Tuning a helical minibinder against a Devosia ArsR-type protein

The starting design was a 91-residue minibinder that laid its first and third helices along a helical stretch near the C-terminus of its target, an HTH arsR-type domain-containing protein from Devosia. Every structure and every effect on binding described here came from computation rather than from an experiment.

Target sequence: MTDDEAKVILEALGDKTRFDIFRKVCGRSGLTASDLSAGKAASTNSHHLAKLEKVGLLNATRAGKTKHYAADSDRLYALAAWMTACAEDAVFAKLDHDLLNSADEG

Starting binder sequence: MSDAEKNFIVASFSLSLFAQLVALVMDAIDSGDFDLSDDDFKKLFSSFWEEKKPLLKDLPEDVADEIKDSVDEQRDKVKKRLKKFNKLKKQ

Folding the sequences together gives this model.
């Protein structure tokens, strides 16, 4: 996963409504737009669901005319690996800093 | 297992091992019992790897191989930094 790909995903989750929708689908696969609307019209979140699908966070399958959403675990694994690479860079940066301070103090 | 899942497992395992290796190196430097020679680092890493290698035992061979390759790469990067640090300390 590239930095630009990670940025697009993180931006999509930066909206409170998209974040809440995504977290619900992570907890239960197969939810519909009606299920996610919490008593409002099924179309209330259509642009949010489309955005989450576009960035690859949700996959949709059809049962008749109705879409059922699931979180894309492979996309999430890719994002997690990207974050782990960032953490590795941070550990190296801290090592470099700590080594320089030891040389200066010694 | 998908490629994305494998890559995450490799990255996560490698990061955990790397953080522990760095902590061992810094503890050794701080104790004063470690002169940061290539021989001392080799002994430190060998002991570290013998201790951690069994954690990979139940992983698929390709995953374990990728983790080992990543750890070897991290070892070489740490070794390079220790050589640089030794030159600075002698100045």
């Amino acid at each position: 996963m590239t930095d630009d790909e990670a940025k697009v995903i993180l931006e999509a989750l930066g909206d409170k409504t998209r974040f809440d929708i995504f977290r619900k689908v992570c907890g239960r696969s197969g939810l519909t737009a009606s299920d996610l609307s919490a008593g409002k019209a099924a179309s209330t979140n259509s642009h949010h669901l489309a955005k989450l699908e576009k960035v690859g966070l949700l996959n949709a399958t059809r049962a008749g005319k109705t879409k059922h959403y699931a979180a894309d675990s492979d996309r999430l694994y890719a994002l997690a690996a990207w974050m782990t690479a960032c953490a590795e860079d941070a550990v190296f940066a801290k090592l470099d800093h700590d080594l320089l301070n030891s040389a200066d103090e010694g | 297992m998908s490629d994305a899942e494998k890559n995450f497992i490799v990255a996560s395992f490698s990061l955990s091992l790397f953080a522990q290796l760095v902590a061992l190196v810094m503890d050794a430097i701080d104790s004063g019992d470690f002169d940061l020679s290539d021989d001392d680092f080799k002994k430190l890493f060998s002991s570290f790897w013998e201790e951690k290698k069994p954690l990979l035992k139940d992983l698929p061979e390709d995953v374990a191989d990728e983790i080992k390759d990543s750890v070897d790469e991290q070892r070489d990067k740490v070794k390079k930094r220790l050589k640089k640090f030794n030159k600075l300390k002698k100045q």

The binder's first helix followed the target from Asp74 to Asp98, presenting a mostly hydrophobic row that included Phe8, Leu15, Phe18, Val22 and Met26. Its third helix covered the target from Glu88 to Ala103 with Gln74, Lys77, Arg81 and Phe85. Each round made substitutions in the running best and was compared with it.

Round 1 tried K77G, removing a third-helix lysine side chain that rested on the target's Phe92. Predicted binding was about the same, and the starting design stayed. Glycine only grazed Phe92, and as some contacts faded elsewhere, the binder's Val78 and Leu82 reached the target's Leu95 and Leu99, perhaps offsetting the loss.

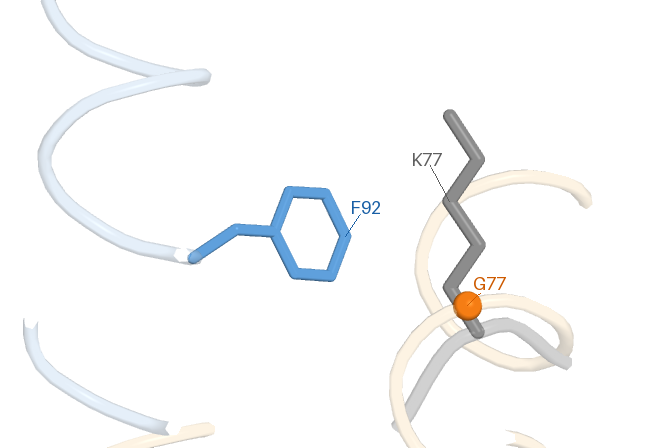
K77G beside the target's Phe92, with the old side chain in gray, the new residue in orange and the target in blue. The close-ups each come from a single predicted structure, whose polar contacts are dashed; the discussion ignores those that don't recur across predictions.

Round 2 paired F18R and M26N on the first helix. Phe18 had touched the target's Glu88, Val91 and Phe92, and Met26 its Leu95 and Asp98. The predicted effect was negative, and the variant could not be placed reliably on the target. Putting polar groups against largely hydrophobic surface was a likely cause, though the two substitutions could not be judged separately.

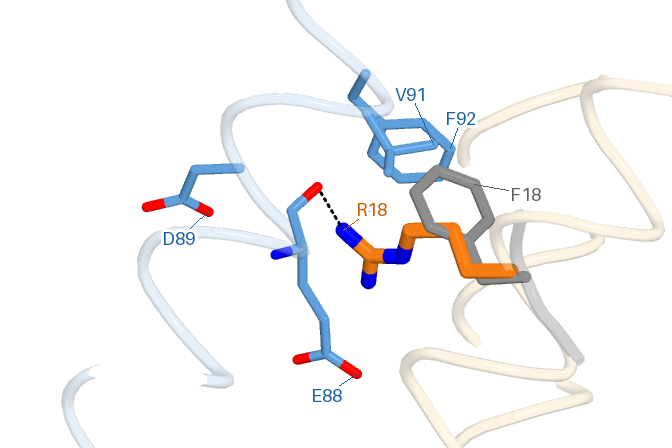
F18R with the target's Glu88, Asp89, Val91 and Phe92.

In round 3, A4I enlarged an alanine that sat against the target's Asp74, near the start of the binder's first helix. This was a poorer predicted binder, with no dependable model of the complex. A branched, greasy side chain may have been too bulky beside the aspartate.

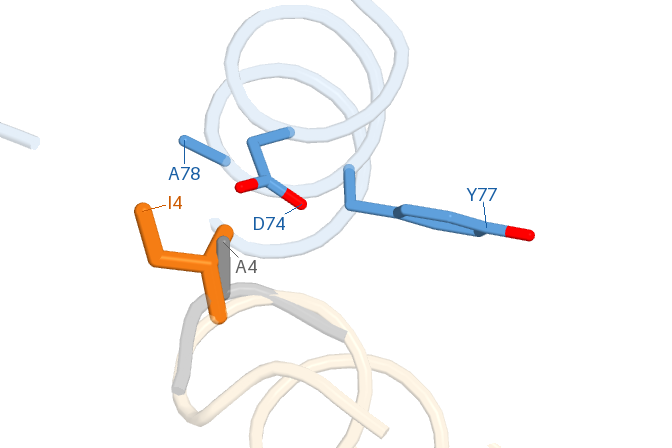
A4I near the target's Asp74, Tyr77 and Ala78.

Round 4 combined S14A and Q74K. The binder's Ser14, in the first helix, had no lasting target contact, while its Gln74 hydrogen-bonded to the target's Glu88. The pair was predicted to improve binding and became the running best. Ala14 stayed out of the interface, Lys74 formed a salt bridge with Glu88, and the binder's Arg81 lost its packing against the target's Asp96 but kept their salt bridge. The new charge pair was a plausible explanation, although neither substitution was tested alone.

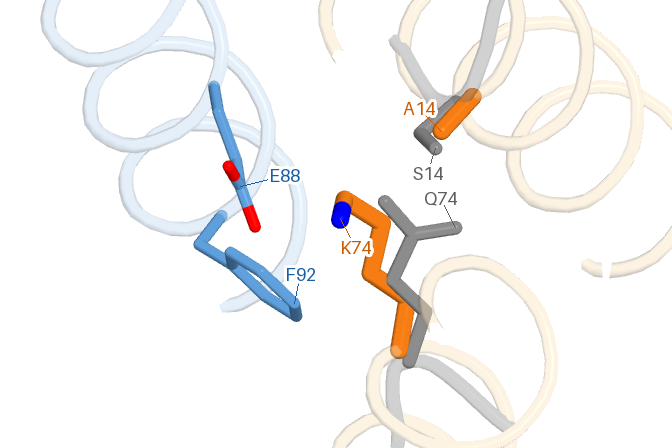
Q74K and S14A, shown with the target's Glu88 and Phe92.

Round 5 replaced that salt-bridging lysine through K74F. Predicted binding was essentially unchanged, so Lys74 stayed. Phenylalanine gave up the charge pair but lay against the target's Glu88 and Phe92, suggesting that extra packing could stand in for electrostatics here.

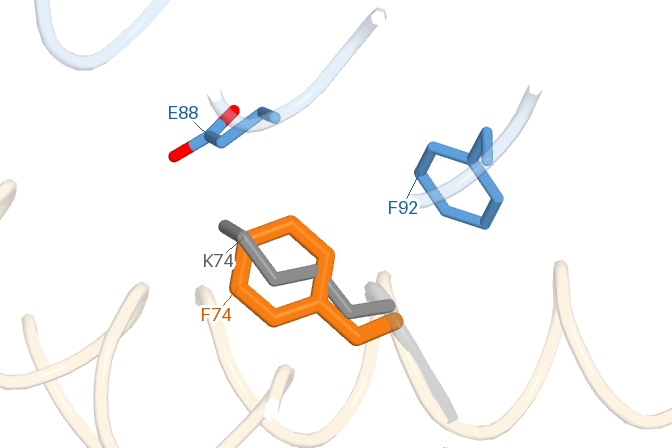
K74F next to the target's Glu88 and Phe92.

Round 6 changed two first-helix aromatics with F8L and F18H. In the running best, Phe8 leaned on the target's Tyr77 and Ala80, and Phe18 on its Val91 and Phe92. The variant was predicted to bind far more weakly, and its position on the target was uncertain. Losing the ring beside Tyr77, bringing a polar histidine to a hydrophobic patch, or both could have been responsible.

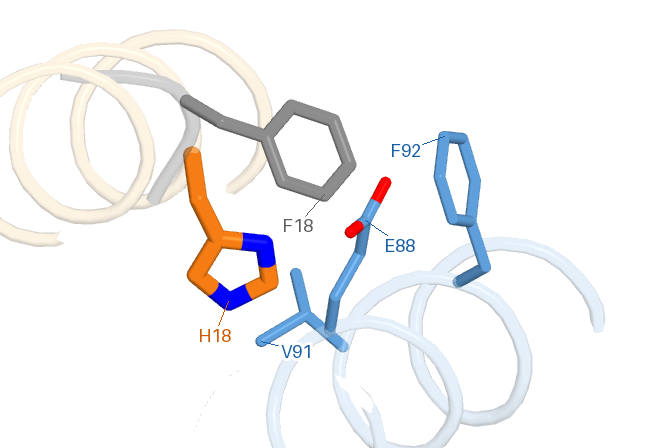
F18H laid onto the earlier design's pose, with the target's Glu88, Val91 and Phe92.

Round 7 tested L82Y at a third-helix leucine that touched the target's Leu99. The substitution was predicted to destabilize the complex, and no trustworthy arrangement emerged. Tyrosine's longer, rigid, hydroxyl-tipped side chain may have fitted badly where two leucines had met.

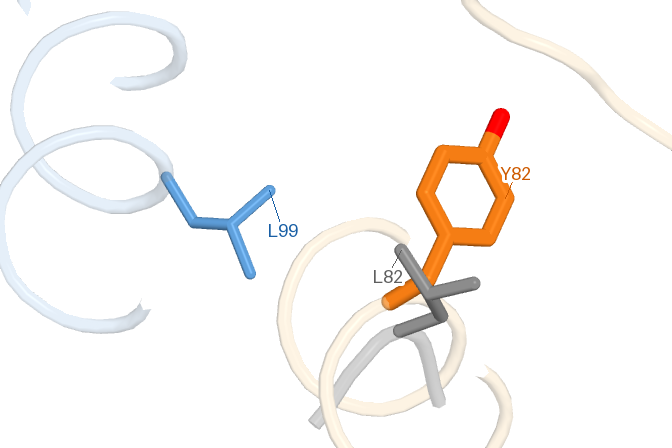
L82Y beside the target's Leu99.

Round 8 made F18R by itself, replacing the binder's ring against the target's Val91 and Phe92. The predicted effect was strongly negative. There was no reliable bound structure to inspect, but burying a charge against those nonpolar residues would probably be costly, even with the target's acidic Glu88 nearby.

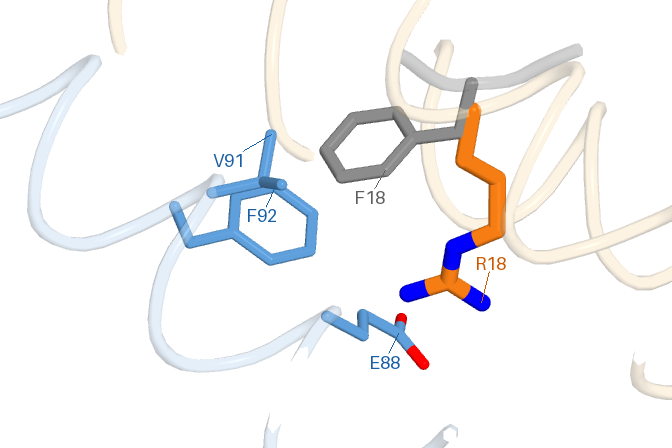
F18R superimposed on the earlier design's pose, with the target's Glu88, Val91 and Phe92.

In round 9, F18P put proline in place of the same ring. It was predicted to impair binding and left the binder's placement unresolved. Proline lacks the backbone hydrogen-bond donor that a helix relies on, so it may have distorted the first helix as well as covering less of the target.

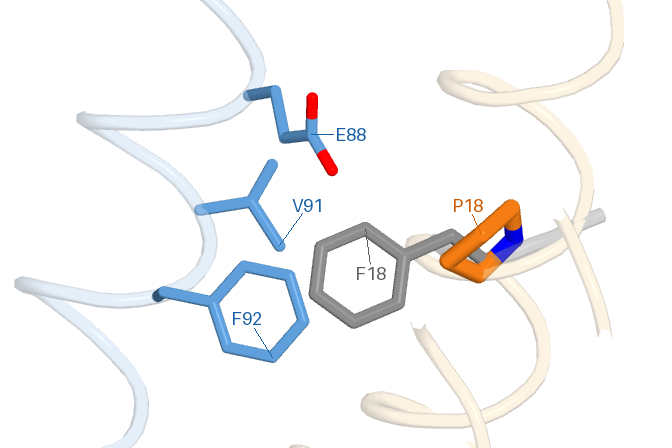
F18P facing the target's Glu88, Val91 and Phe92.

Round 10 brought I29L and R81I together. The binder's Ile29, in the first helix, only brushed the target's Leu99 and Ser102, whereas Arg81 lay on the target's Phe92 and formed a salt bridge with its Asp96. The result was a much poorer predicted binder, without a convincing bound model. The missing positive charge was a natural suspect, but I29L could have contributed.

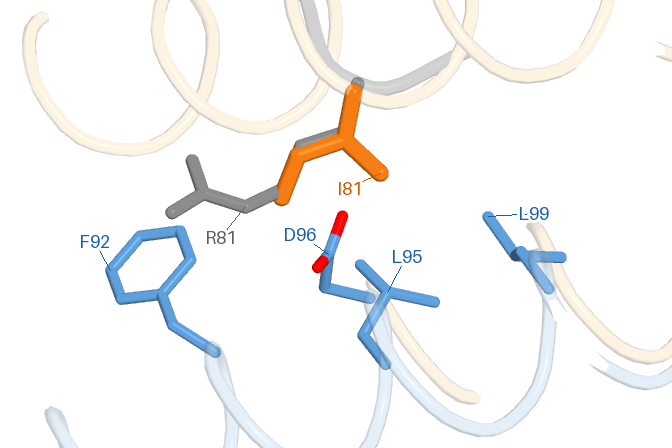
R81I among the target's Phe92, Leu95, Asp96 and Leu99.

Round 11 combined R81T, at the same arginine, with L82R, at the neighbor that touched the target's Leu99. The pair was predicted to destabilize the complex greatly, and its contacts could not be established. Once again the target's Asp96 was deprived of its partner at position 81, but a charge arriving beside Leu99 may also have hurt.

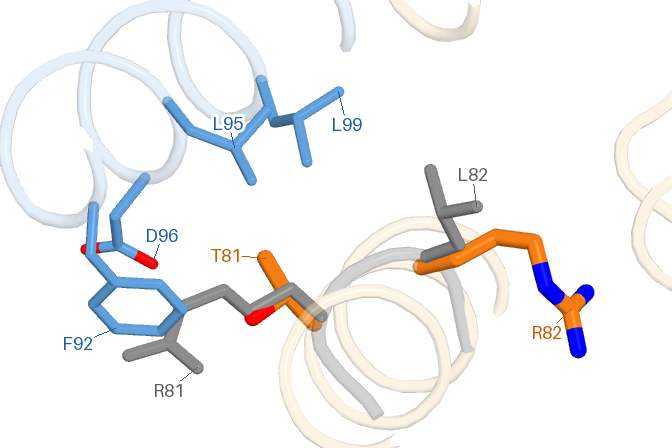
R81T and L82R with the target's Phe92, Leu95, Asp96 and Leu99.

Round 12 tried F34G in a binder loop, where the phenylalanine made no consistent contact with the target. The variant was predicted to bind more tightly, and F34G joined S14A and Q74K in the running best. Gly34 did not engage the target either, though the binder's distant Phe8 picked up the target's Ala81. A more flexible loop might have let the helices settle differently, but the contacts did not really explain the gain.

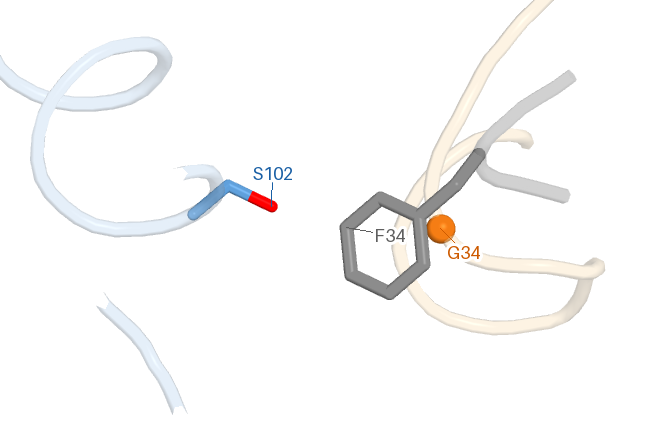
F34G, shown with the target's Ser102.

In round 13, F18Y added a hydroxyl to the binder's ring over the target's Val91 and Phe92. The predicted effect was negative. Tyrosine kept both partners, so the penalty may have come from fitting a larger, more polar group into a nonpolar spot.

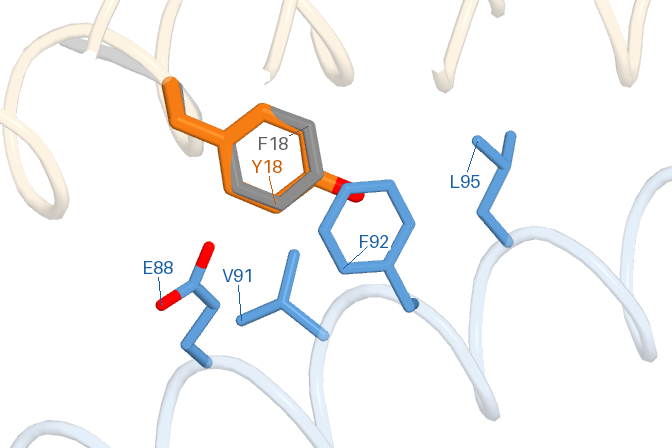
F18Y near the target's Glu88, Val91, Phe92 and Leu95.

Round 14 exchanged that ring, still on Val91 and Phe92, for an aliphatic side chain with F18L. This was predicted to improve binding greatly and was carried forward. Leu18 held the same partners, while the binder's Lys77 gained a salt bridge to the target's Glu88 and its Val78 met the target's Leu95. The binder's Phe8 and Lys74 let go of the target's Ala81 and Phe92, respectively. Leucine may have allowed the third helix to sit closer by being smaller than phenylalanine or tyrosine, while avoiding the polarity of arginine and histidine and the backbone strain of proline.

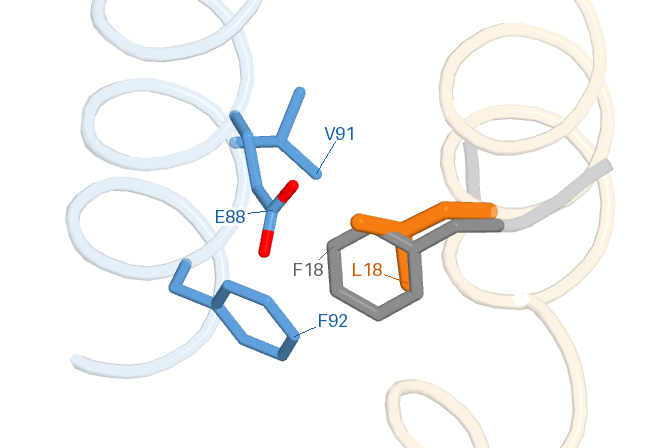
F18L facing the target's Glu88, Val91 and Phe92.

Round 15 made F85V, shrinking a third-helix residue that spanned the target's Leu99, Ser102 and Ala103. The predicted effect was neutral, and Phe85 was retained. Valine reached only Leu99, which suggested that the contacts farther toward the target's end added little.

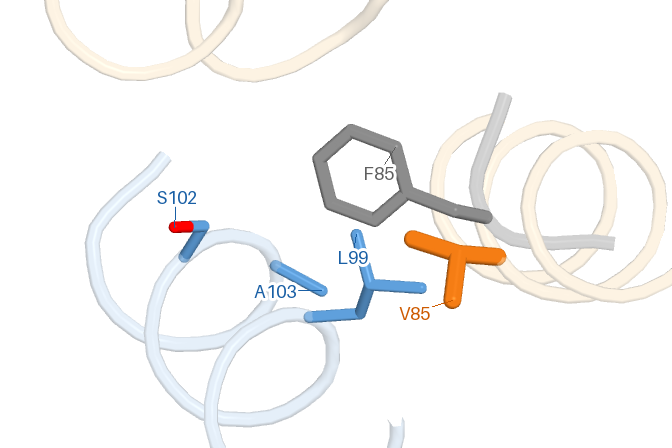
F85V with the target's Leu99, Ser102 and Ala103.

Round 16 tested L82V at a binder leucine that by now only skimmed the target's Leu99. Predicted binding hardly moved, and the running best stood. Valine made the same glancing contact. Given the earlier result with tyrosine, the position seemed to suit modest aliphatic side chains.

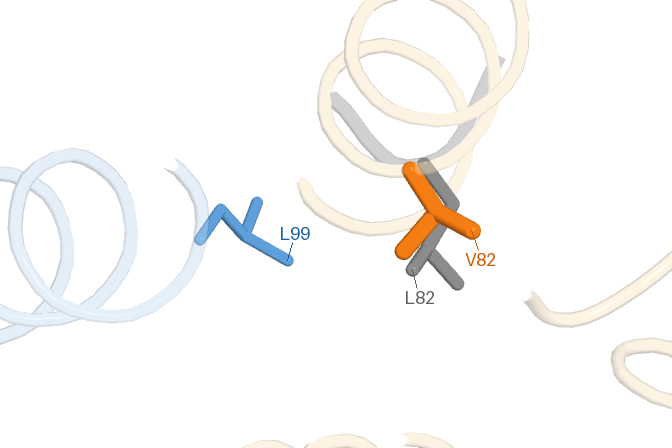
L82V beside the target's Leu99.

In round 17, L15R replaced a first-helix leucine nestled against the target's Thr84, Ala87 and Glu88. The variant was predicted to bind more weakly. Arginine touched the same residues and the binder's Phe8 regained the target's Ala81, but the salt bridge from the binder's Lys77 to Glu88 disappeared. The long, charged newcomer may have disturbed that pairing without supplying its own.

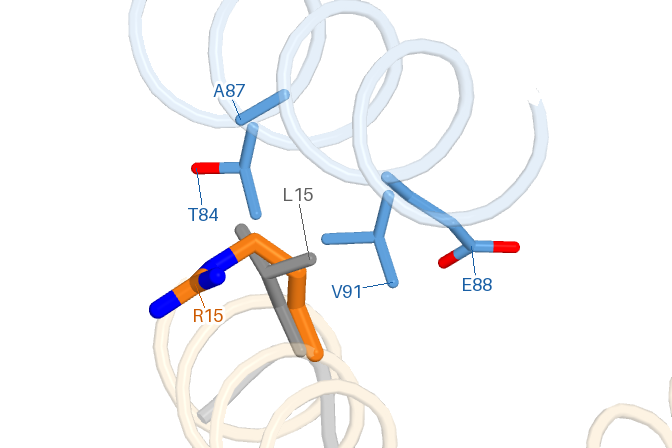
L15R against the target's Thr84, Ala87, Glu88 and Val91.

Round 18 combined L15W, at the same leucine, with K77F, at the binder lysine that paired with the target's Glu88 and rested on its Phe92. Together they were predicted to impair binding severely. Trp15 kept leucine's partners and Phe77 still touched Phe92, but the salt bridge was gone. New contacts from the binder's Phe8 and Val22 to the target's Ala81 and Val91 did not compensate. The lost charge, crowding by tryptophan, or both may have been to blame.

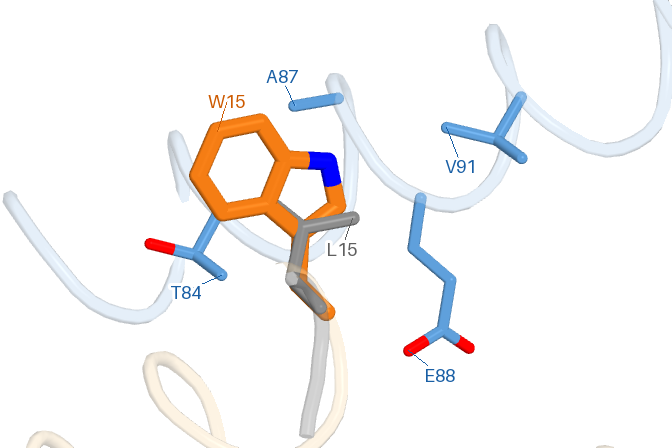
L15W against the target's Thr84, Ala87, Glu88 and Val91.

The best design overall was the one from round 14, carrying S14A, F18L, F34G and Q74K. It was a far better predicted binder than the starting design, and its interface was modelled with confidence.

Final binder sequence: MSDAEKNFIVASFALSLLAQLVALVMDAIDSGDGDLSDDDFKKLFSSFWEEKKPLLKDLPEDVADEIKDSVDEKRDKVKKRLKKFNKLKKQ

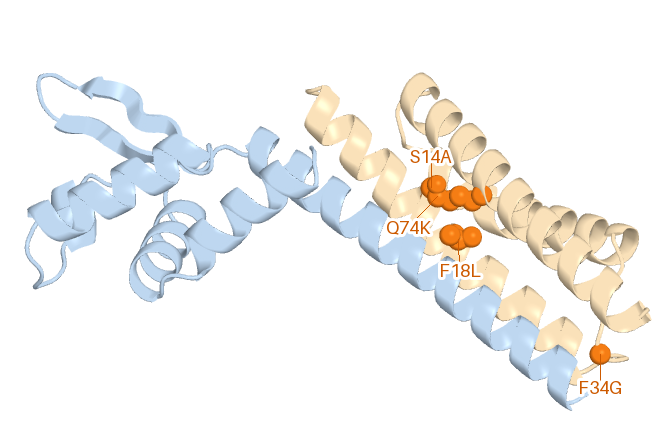
The whole final complex, with the target in pale blue, the binder in pale orange and the side chains that differ from the start as orange spheres.

For this target, the predictions favored a hydrophobic stripe along the binder's first helix, with Phe8 on the target's Tyr77 and Ala80, Leu15 on its Thr84 and Ala87, Leu18 on its Val91 and Phe92, and Val22 and Met26 around its Leu95. Leucine was the best residue tried at both 15 and 18, and alanine was preferred to isoleucine at 4. Beside the stripe, the favored design answered the target's acids with positive charges from the third helix, Lys74 and Lys77 for Glu88 and Arg81 for Asp96, although phenylalanine at 74 and glycine at 77 were each tolerated in earlier designs. Binder positions 82 and 85 accepted valine, and glycine was favored over phenylalanine at loop position 34.

The predictions argued against charged, polar or helix-breaking residues at binder position 18, arginine at 15 and tyrosine at 82. Less certainly, since the evidence came from paired substitutions, they also discouraged tryptophan at 15 and giving up the salt bridges of Lys77 or Arg81.